# Reshaping a minibinder on a wheat BTB domain

The surface this binder covers is a largely hydrophobic patch of helices and adjoining loops on a BTB domain-containing protein from wheat (Triticum). Aromatic rings and branched aliphatic side chains fill its middle, with polar groups around the rim.

Target sequence: MKEDKMASVIQIKDMESKVFQALLSFIYTDSLPEMEMNTIEEGKAQETLWLQHLLAAADTYDLQRLKALCEERLCEHIDVSSMTTILTQAEQLNCCGMKGVCFEFSQNYH

Starting binder, 65 residues: MYAFLVKLISILKNMPGGERRRLYRAIEETQMEYARKHGYKSIKELSADKADELGMKALKIVKNN

Modelled complex:
Amino acid sequence: MKEDKMASVIQIKDMESKVFQALLSFIYTDSLPEMEMNTIEEGKAQETLWLQHLLAAADTYDLQRLKALCEERLCEHIDVSSMTTILTQAEQLNCCGMKGVCFEFSQNYH
Amino acid sequence: MYAFLVKLISILKNMPGGERRRLYRAIEETQMEYARKHGYKSIKELSADKADELGMKALKIVKNN
């Protein structure tokens, strides 16, 4: 119980730092960086979460090209486990293409 | 929102590529110096808040030159 809460707090702070560094890298290179992983077992779920935070940041800083890049990558990450959170974010940020892909997914697999 | 990132975006709209690289290096060196001085292994161990503060410091150094 405590360990799960502590791991969640550490993960949130680590994520914020990774997102900051990704934003800085994008600003200089105009390209979507790769998420830095500390282990190979950091998986698709962590990359999905990173992309979602980066999409939100891109919207906040009005970085339209980064927002579009994140939307494209998030569409590739839609699956049974991720669809609900991705759809929720697409509705919050008016990502029409991402909403459409989520809808197609749910019709084919639910 | 991080003040350094907001200011950096504004500055880079009109900056030539060579000056962008010089600015990026100055920011990185400022963050690396702080990390080394405080026993961190890399700038990736810096919190977002500290990286933002150091980025603003680097911007002031570059602009004053």
């Amino acid at each position: 119980m405590k360990e799960d809460k502590m791991a969640s707090v550490i993960q949130i702070k680590d994520m914020e730092s990774k997102v900051f560094q990704a934003l800085l890298s994008f600003i200089y290179t105009d390209s979507l960086p790769e998420m830095e992983m500390n282990t190979i077992e950091e998986g698709k779920a962590q990359e999905t979460l990173w992309l979602q935070h980066l999409l939100a940041a891109a919207d906040t800083y009005d970085l339209q090209r980064l927002k579009a890049l994140c939307e494209e990558r998030l569409c590739e990450h839609i699956d049974v486990s991720s669809m609900t959170t991705i759809l929720t974010q697409a509705e919050q940020l008016n990502c029409c293409g991402m909403k459409g892909v989520c809808f197609e997914f749910s019709q084919n697999y639910h | 929102m991080y003040a350094f990132l907001v200011k950096l975006i504004s500055i880079l709209k009109n900056m030539p590529g060579g000056e962008r690289r010089r600015l990026y290096r100055a920011i990185e060196e400022t963050q690396m110096e702080y990390a080394r001085k405080h026993g961190y292994k890399s700038i990736k161990e810096l919190s977002a808040d500290k990286a933002d503060e150091l980025g603003m410091k680097a911007l002031k150094i570059v602009k004053n030159n």

In the starting design, the binder's N-terminus and first helix lie across target Phe20, Leu23, Leu24, Ile27, Tyr28, Thr60, Tyr61 and Leu63. Its second helix reaches Leu24 and Tyr28, and its third rests against Glu16 and Phe20.

All structures and effects on binding described here are computed, and none has been tested experimentally. Each step makes one edit to the current lead, the best design so far, and is judged against it.

## The first and second helices

Step 1 puts phenylalanine in place of binder Ile9, and computed binding goes down. Isoleucine packs against target Ile27, Tyr61 and Leu63, and phenylalanine touches the same residues. Since the partners are unchanged, the likely issue is shape: a broad, rigid ring may sit less comfortably among them than a compact, branched side chain. Ile9 stays.

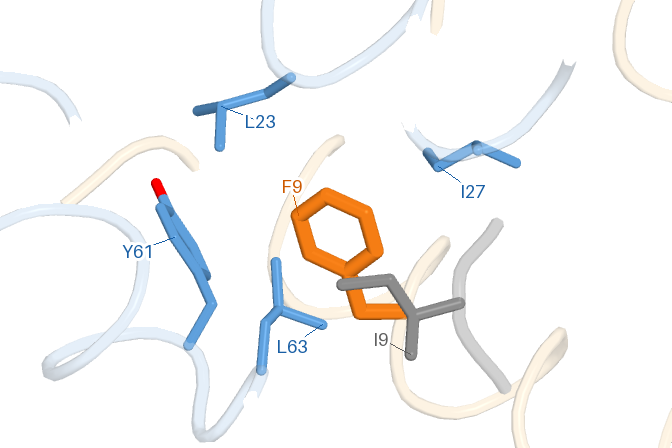
Phenylalanine in place of binder Ile9 near target Leu23, Ile27, Tyr61 and Leu63, with the old side chain gray, the new one orange and target residues blue. Dashes in these pictures mark polar contacts in a single prediction; the description keeps to bonds found in a majority of the models.

Step 2 tries leucine in place of the binder's Ile27, in the second helix. The variant is predicted to bind more tightly. Either side chain only grazes target Tyr28, and elsewhere binder Phe4 loses touch with target Phe20, as does binder Leu12 with target Ile27. These contacts do not explain the gain, although leucine generally suits a helix better than isoleucine and may help the binder's own fold. This design becomes the current lead.

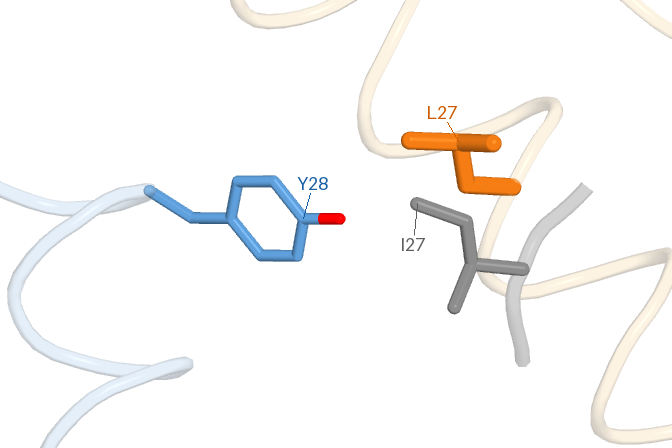
Leucine in place of binder Ile27, shown with target Tyr28.

## Around target Phe20 and Leu24

With lysine in place of binder Asp52, step 3 ranks far worse. The aspartate, in the third helix, lies against the ring of target Phe20; with lysine, the complex has no reliably modeled arrangement. The edit both lengthens the side chain and reverses its charge, and either could be unwelcome here. The lead keeps its aspartate.

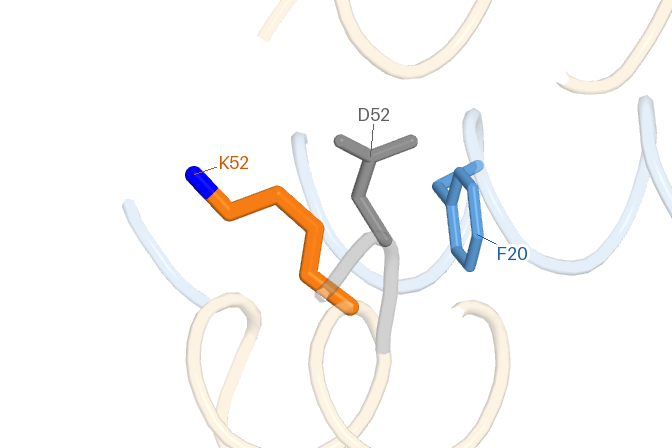
Lysine in place of binder Asp52, shown with target Phe20.

Step 4, glutamine in place of binder Phe4, is expected to be a much weaker binder. Phe4 sits early in the first helix and covers target Leu24, and the variant cannot be placed on the target with any certainty. An amide needs hydrogen-bond partners that a leucine side chain cannot offer, so it is probably a poor substitute for the nonpolar ring. The edit is dropped.

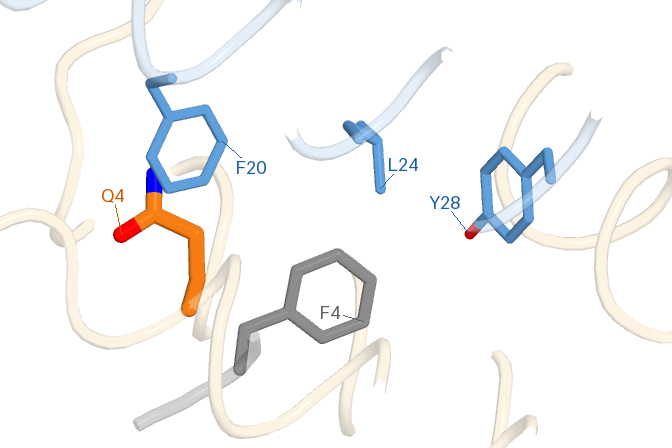
Glutamine in place of binder Phe4, laid onto the earlier design's pose near target Phe20, Leu24 and Tyr28.

## Along the second helix

In step 5, lysine in place of binder Glu33 leaves computed binding about the same. Neither residue makes a lasting contact with the target, which probably explains why reversing the charge matters so little. Binder Leu5 picks up a contact with target Ile27, without apparent benefit, and the lead is unchanged.

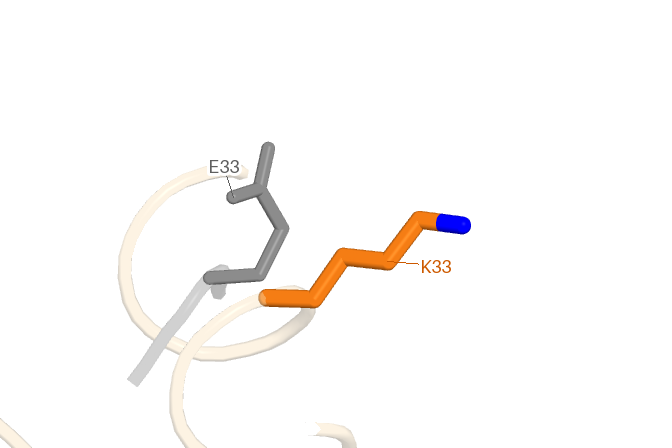
Lysine in place of binder Glu33, with no target residue close enough to be drawn.

## The N-terminus and the first helix

Step 6 places valine at binder Tyr2, and the design underperforms badly in silico. In the current lead, this loop tyrosine packs against target Glu16 and Phe20 and hydrogen-bonds to Glu16, while a backbone hydrogen bond links it to target Tyr61. With valine, no dependable binding geometry emerges. Its short side chain presumably cannot stretch along Phe20, and it has no polar tip for Glu16. Tyrosine is retained.

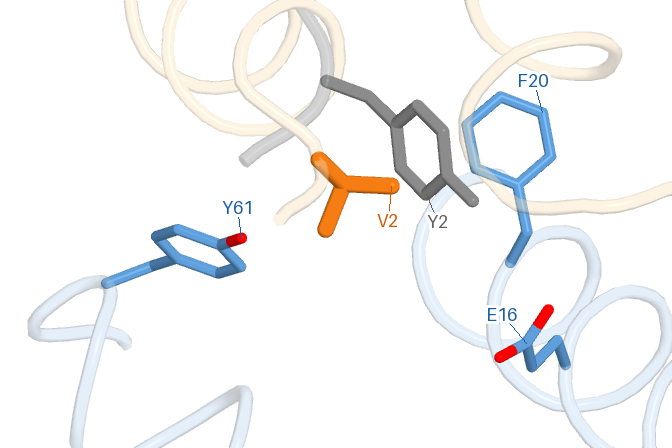
Valine in place of binder Tyr2, shown with target Glu16, Phe20 and Tyr61.

Arginine in place of binder Tyr2, step 7, ranks level with the lead. It preserves the packing on target Phe20 and the backbone hydrogen bond to Tyr61, and replaces the hydrogen bond to Glu16 with a salt bridge. An aromatic ring therefore seems dispensable if the side chain is long enough to lie along Phe20 and ends in a group that can pair with the glutamate. With nothing gained, Tyr2 remains.

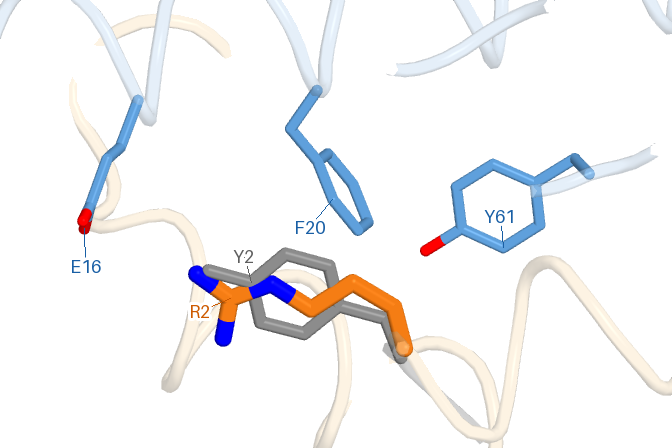
Arginine in place of binder Tyr2, shown with target Glu16, Phe20 and Tyr61.

Step 8 introduces phenylalanine in place of binder Leu5, and computed binding falls sharply. Leu5 sits at the heart of the patch, surrounded by target Phe20, Leu23, Leu24 and Tyr61. The variant's position on the target becomes uncertain. Phenylalanine is also hydrophobic, so the result suggests a space that fits leucine closely and accepts other shapes poorly. Leu5 is kept.

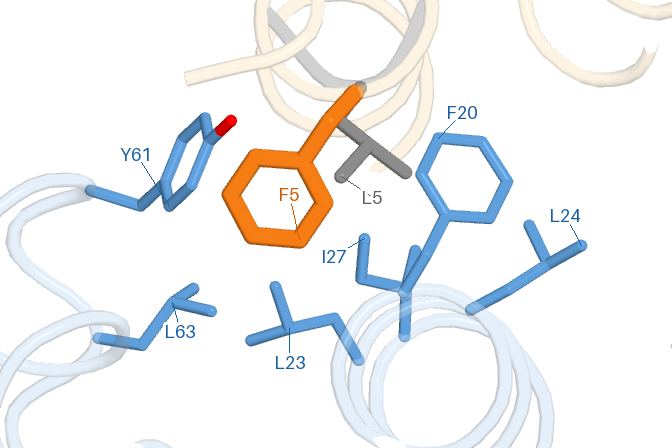
Phenylalanine in place of binder Leu5, laid onto the earlier design's pose among target Phe20, Leu23, Leu24, Ile27, Tyr61 and Leu63.

Step 9 has lysine in place of binder Met1 and is predicted to bind more weakly. Methionine lies against target Thr60 and Tyr61, whereas lysine holds only Tyr61. Both are long and flexible, but lysine's charged end favors water, which may draw it away from the threonine. The edit is not carried forward.

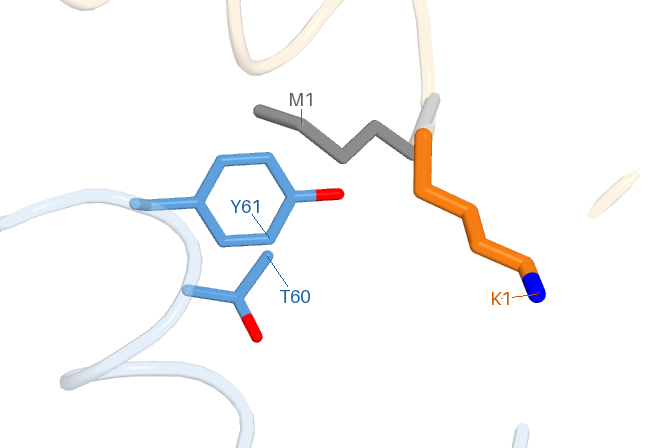
Lysine in place of binder Met1, shown with target Thr60 and Tyr61.

Asparagine in place of binder Phe4 is step 10, and it ranks far worse. Where the ring rested on target Leu24, there is now a small polar group, and the model settles on no trustworthy complex. Two amides of different length have given the same result, which points to a need for nonpolar bulk here. Phe4 stays.

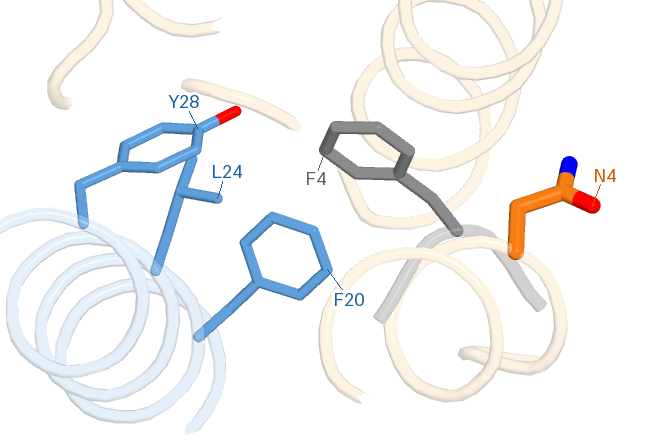
Asparagine in place of binder Phe4, laid onto the earlier design's pose near target Phe20, Leu24 and Tyr28.

For step 11, tryptophan in place of binder Leu8 gives a design expected to bind much more weakly. Leu8, midway along the first helix, nestles against target Ile27 and Tyr28. The variant has no well-defined placement, plausibly because the large indole cannot fit unless the helix shifts away from the target. The leucine remains.

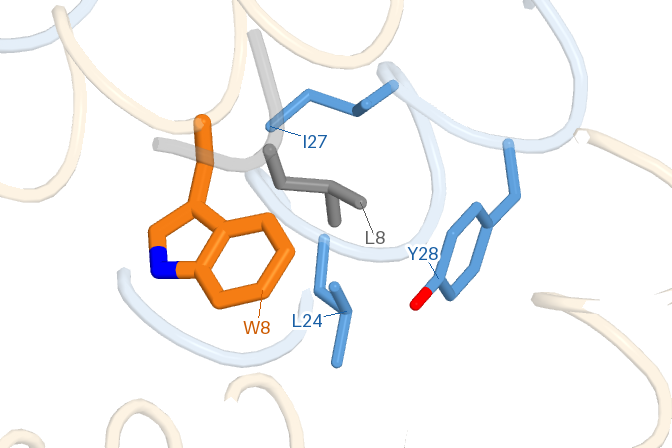
Tryptophan in place of binder Leu8, laid onto the earlier design's pose near target Leu24, Ile27 and Tyr28.

Step 12 tests asparagine in place of binder Tyr2, and computed binding drops steeply. The tyrosine's ties to target Glu16, Phe20 and Tyr61 give way to an unreliable model of the complex. Asparagine can donate hydrogen bonds, so polarity alone appears insufficient. Reach is the simplest reading: tyrosine and arginine are long, while valine and asparagine are short. The lead is unchanged.

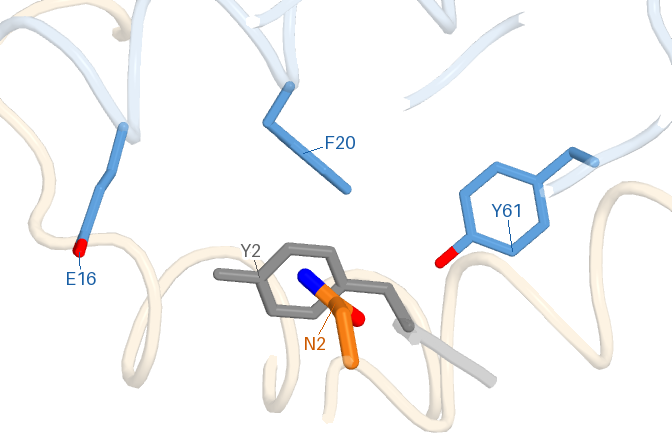
Asparagine in place of binder Tyr2, shown with target Glu16, Phe20 and Tyr61.

## The edge near target Ile27 and Tyr28

Step 13 puts lysine in place of binder Leu12, and the variant outperforms the lead in silico by a wide margin. Leucine, toward the end of the first helix, packs on target Tyr28. Lysine instead hydrogen-bonds to the backbone of target Ile27 and forms a salt bridge with target Asp30, in the loop just beyond.

Backbone carbonyls at the end of a helix often lack partners, and with an aspartate nearby they make a natural site for a positive charge. The surrounding packing also grows: binder Leu5 and Tyr24 now touch target Ile27, and binder Glu28 touches target Tyr28. The lysine may thus help seat both helices. This design becomes the current lead.

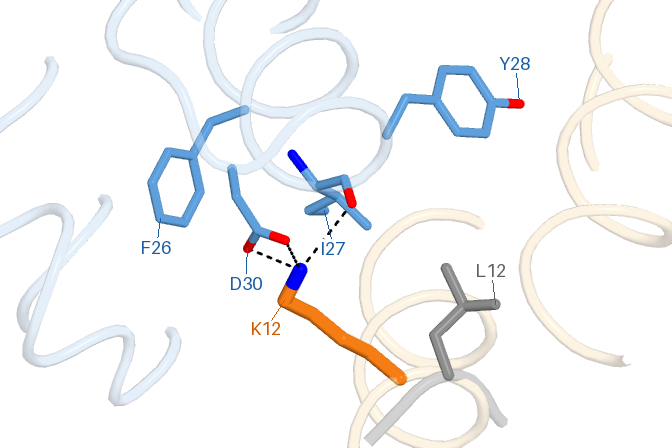
Lysine in place of binder Leu12, shown with target Phe26, Ile27, Tyr28 and Asp30.

With phenylalanine in place of binder Tyr24, step 14 ranks about the same as the new lead. Both rings pack from the second helix onto target Ile27 and Tyr28. The ring appears to do the work, with little help from the hydroxyl. Tyr24 is left in place.

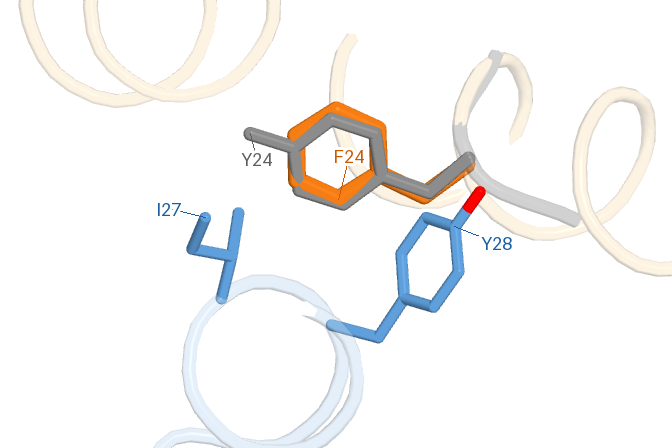
Phenylalanine in place of binder Tyr24, shown with target Ile27 and Tyr28.

## The third helix and the first

Step 15, asparagine in place of binder Asp52, makes no real difference to computed binding. Asparagine rests on target Phe20 as aspartate does. Elsewhere, binder Tyr2 gains packing on target Glu16, and binder Glu28 loses it on target Tyr28. The negative charge seems unnecessary, so lysine's earlier result more likely reflects its length or its positive charge. Asp52 stays.

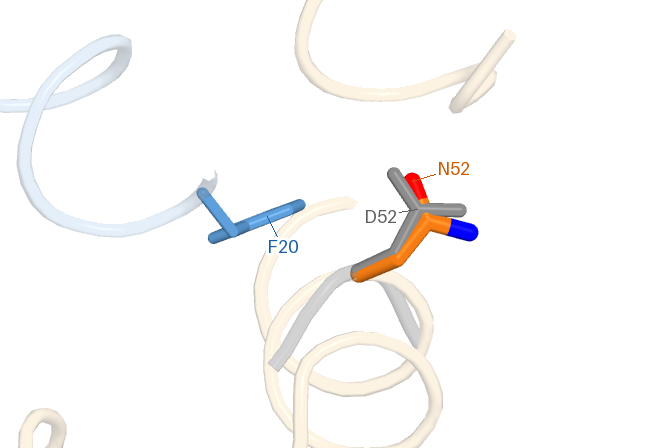
Asparagine in place of binder Asp52, shown with target Phe20.

Step 16 sets proline in place of binder Leu5 and is predicted to bind far more weakly. In the current lead, this leucine contacts target Phe20, Leu23, Leu24, Ile27 and Tyr61; with proline, the complex cannot be modeled convincingly. Proline would fill little of that space, and its missing backbone NH may also disturb the helix. As with phenylalanine, departing from leucine's shape appears costly, and the edit is dropped.

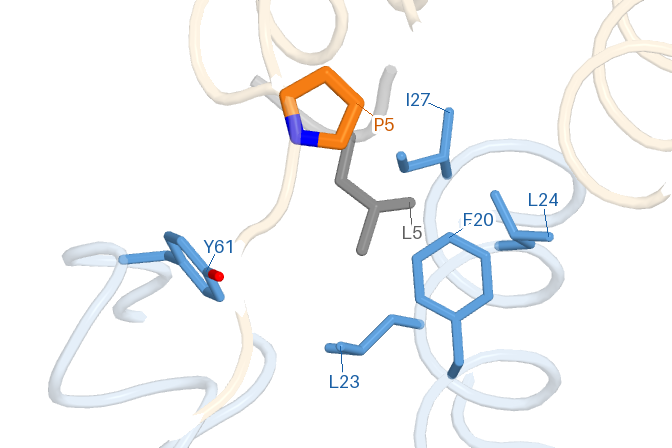
Proline in place of binder Leu5, laid onto the earlier design's pose among target Phe20, Leu23, Leu24, Ile27 and Tyr61.

In step 17, glutamate in place of binder Ser10 performs on a par with the lead in silico. Although it lies in the first helix, neither side chain engages the target steadily, so the added charge probably faces solvent. Ser10 is retained.

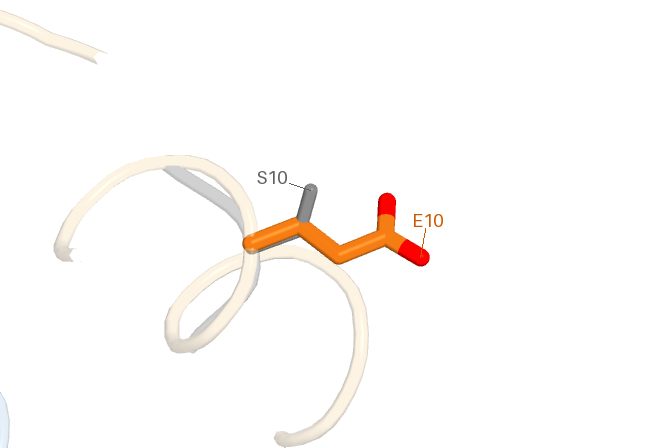
Glutamate in place of binder Ser10, with no target residue close enough to be drawn.

## The interface as a whole

The best design is the one from step 13, carrying leucine in place of binder Ile27 and lysine in place of binder Leu12. It ranks far better than the start, and its interface is predicted with confidence.

Final binder: MYAFLVKLISIKKNMPGGERRRLYRALEETQMEYARKHGYKSIKELSADKADELGMKALKIVKNN

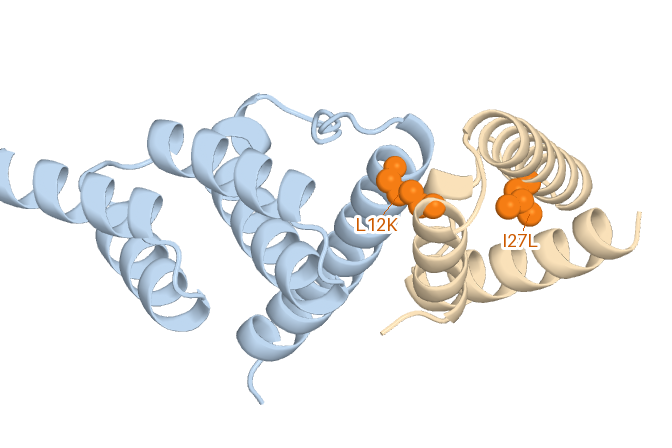
The whole final complex, with the target pale blue, the binder pale orange and the side chains that differ from the start as orange spheres.

The predictions favor a closely fitted nonpolar face on the binder's first helix: phenylalanine at position 4 over target Leu24, leucine at 5 in the middle of the patch, leucine at 8 against Ile27 and Tyr28, and isoleucine at 9 beside Tyr61 and Leu63. They disfavor amides at 4, proline at 5, and larger aromatic side chains at 5, 8 or 9.

At the rim, they favor long side chains that meet the target's acidic groups: lysine at binder position 12 for Asp30 and the Ile27 backbone, and tyrosine or arginine at 2 for Glu16 and Phe20, where short residues fare poorly. Methionine is preferred to lysine at 1, either tyrosine or phenylalanine serves at 24, and leucine is preferred to isoleucine at 27. Position 52 accepts a compact aspartate or asparagine against target Phe20, but not lysine. Charge edits at 10 and 33, away from the target, change little; the predicted reward comes where a charge has a partner within reach.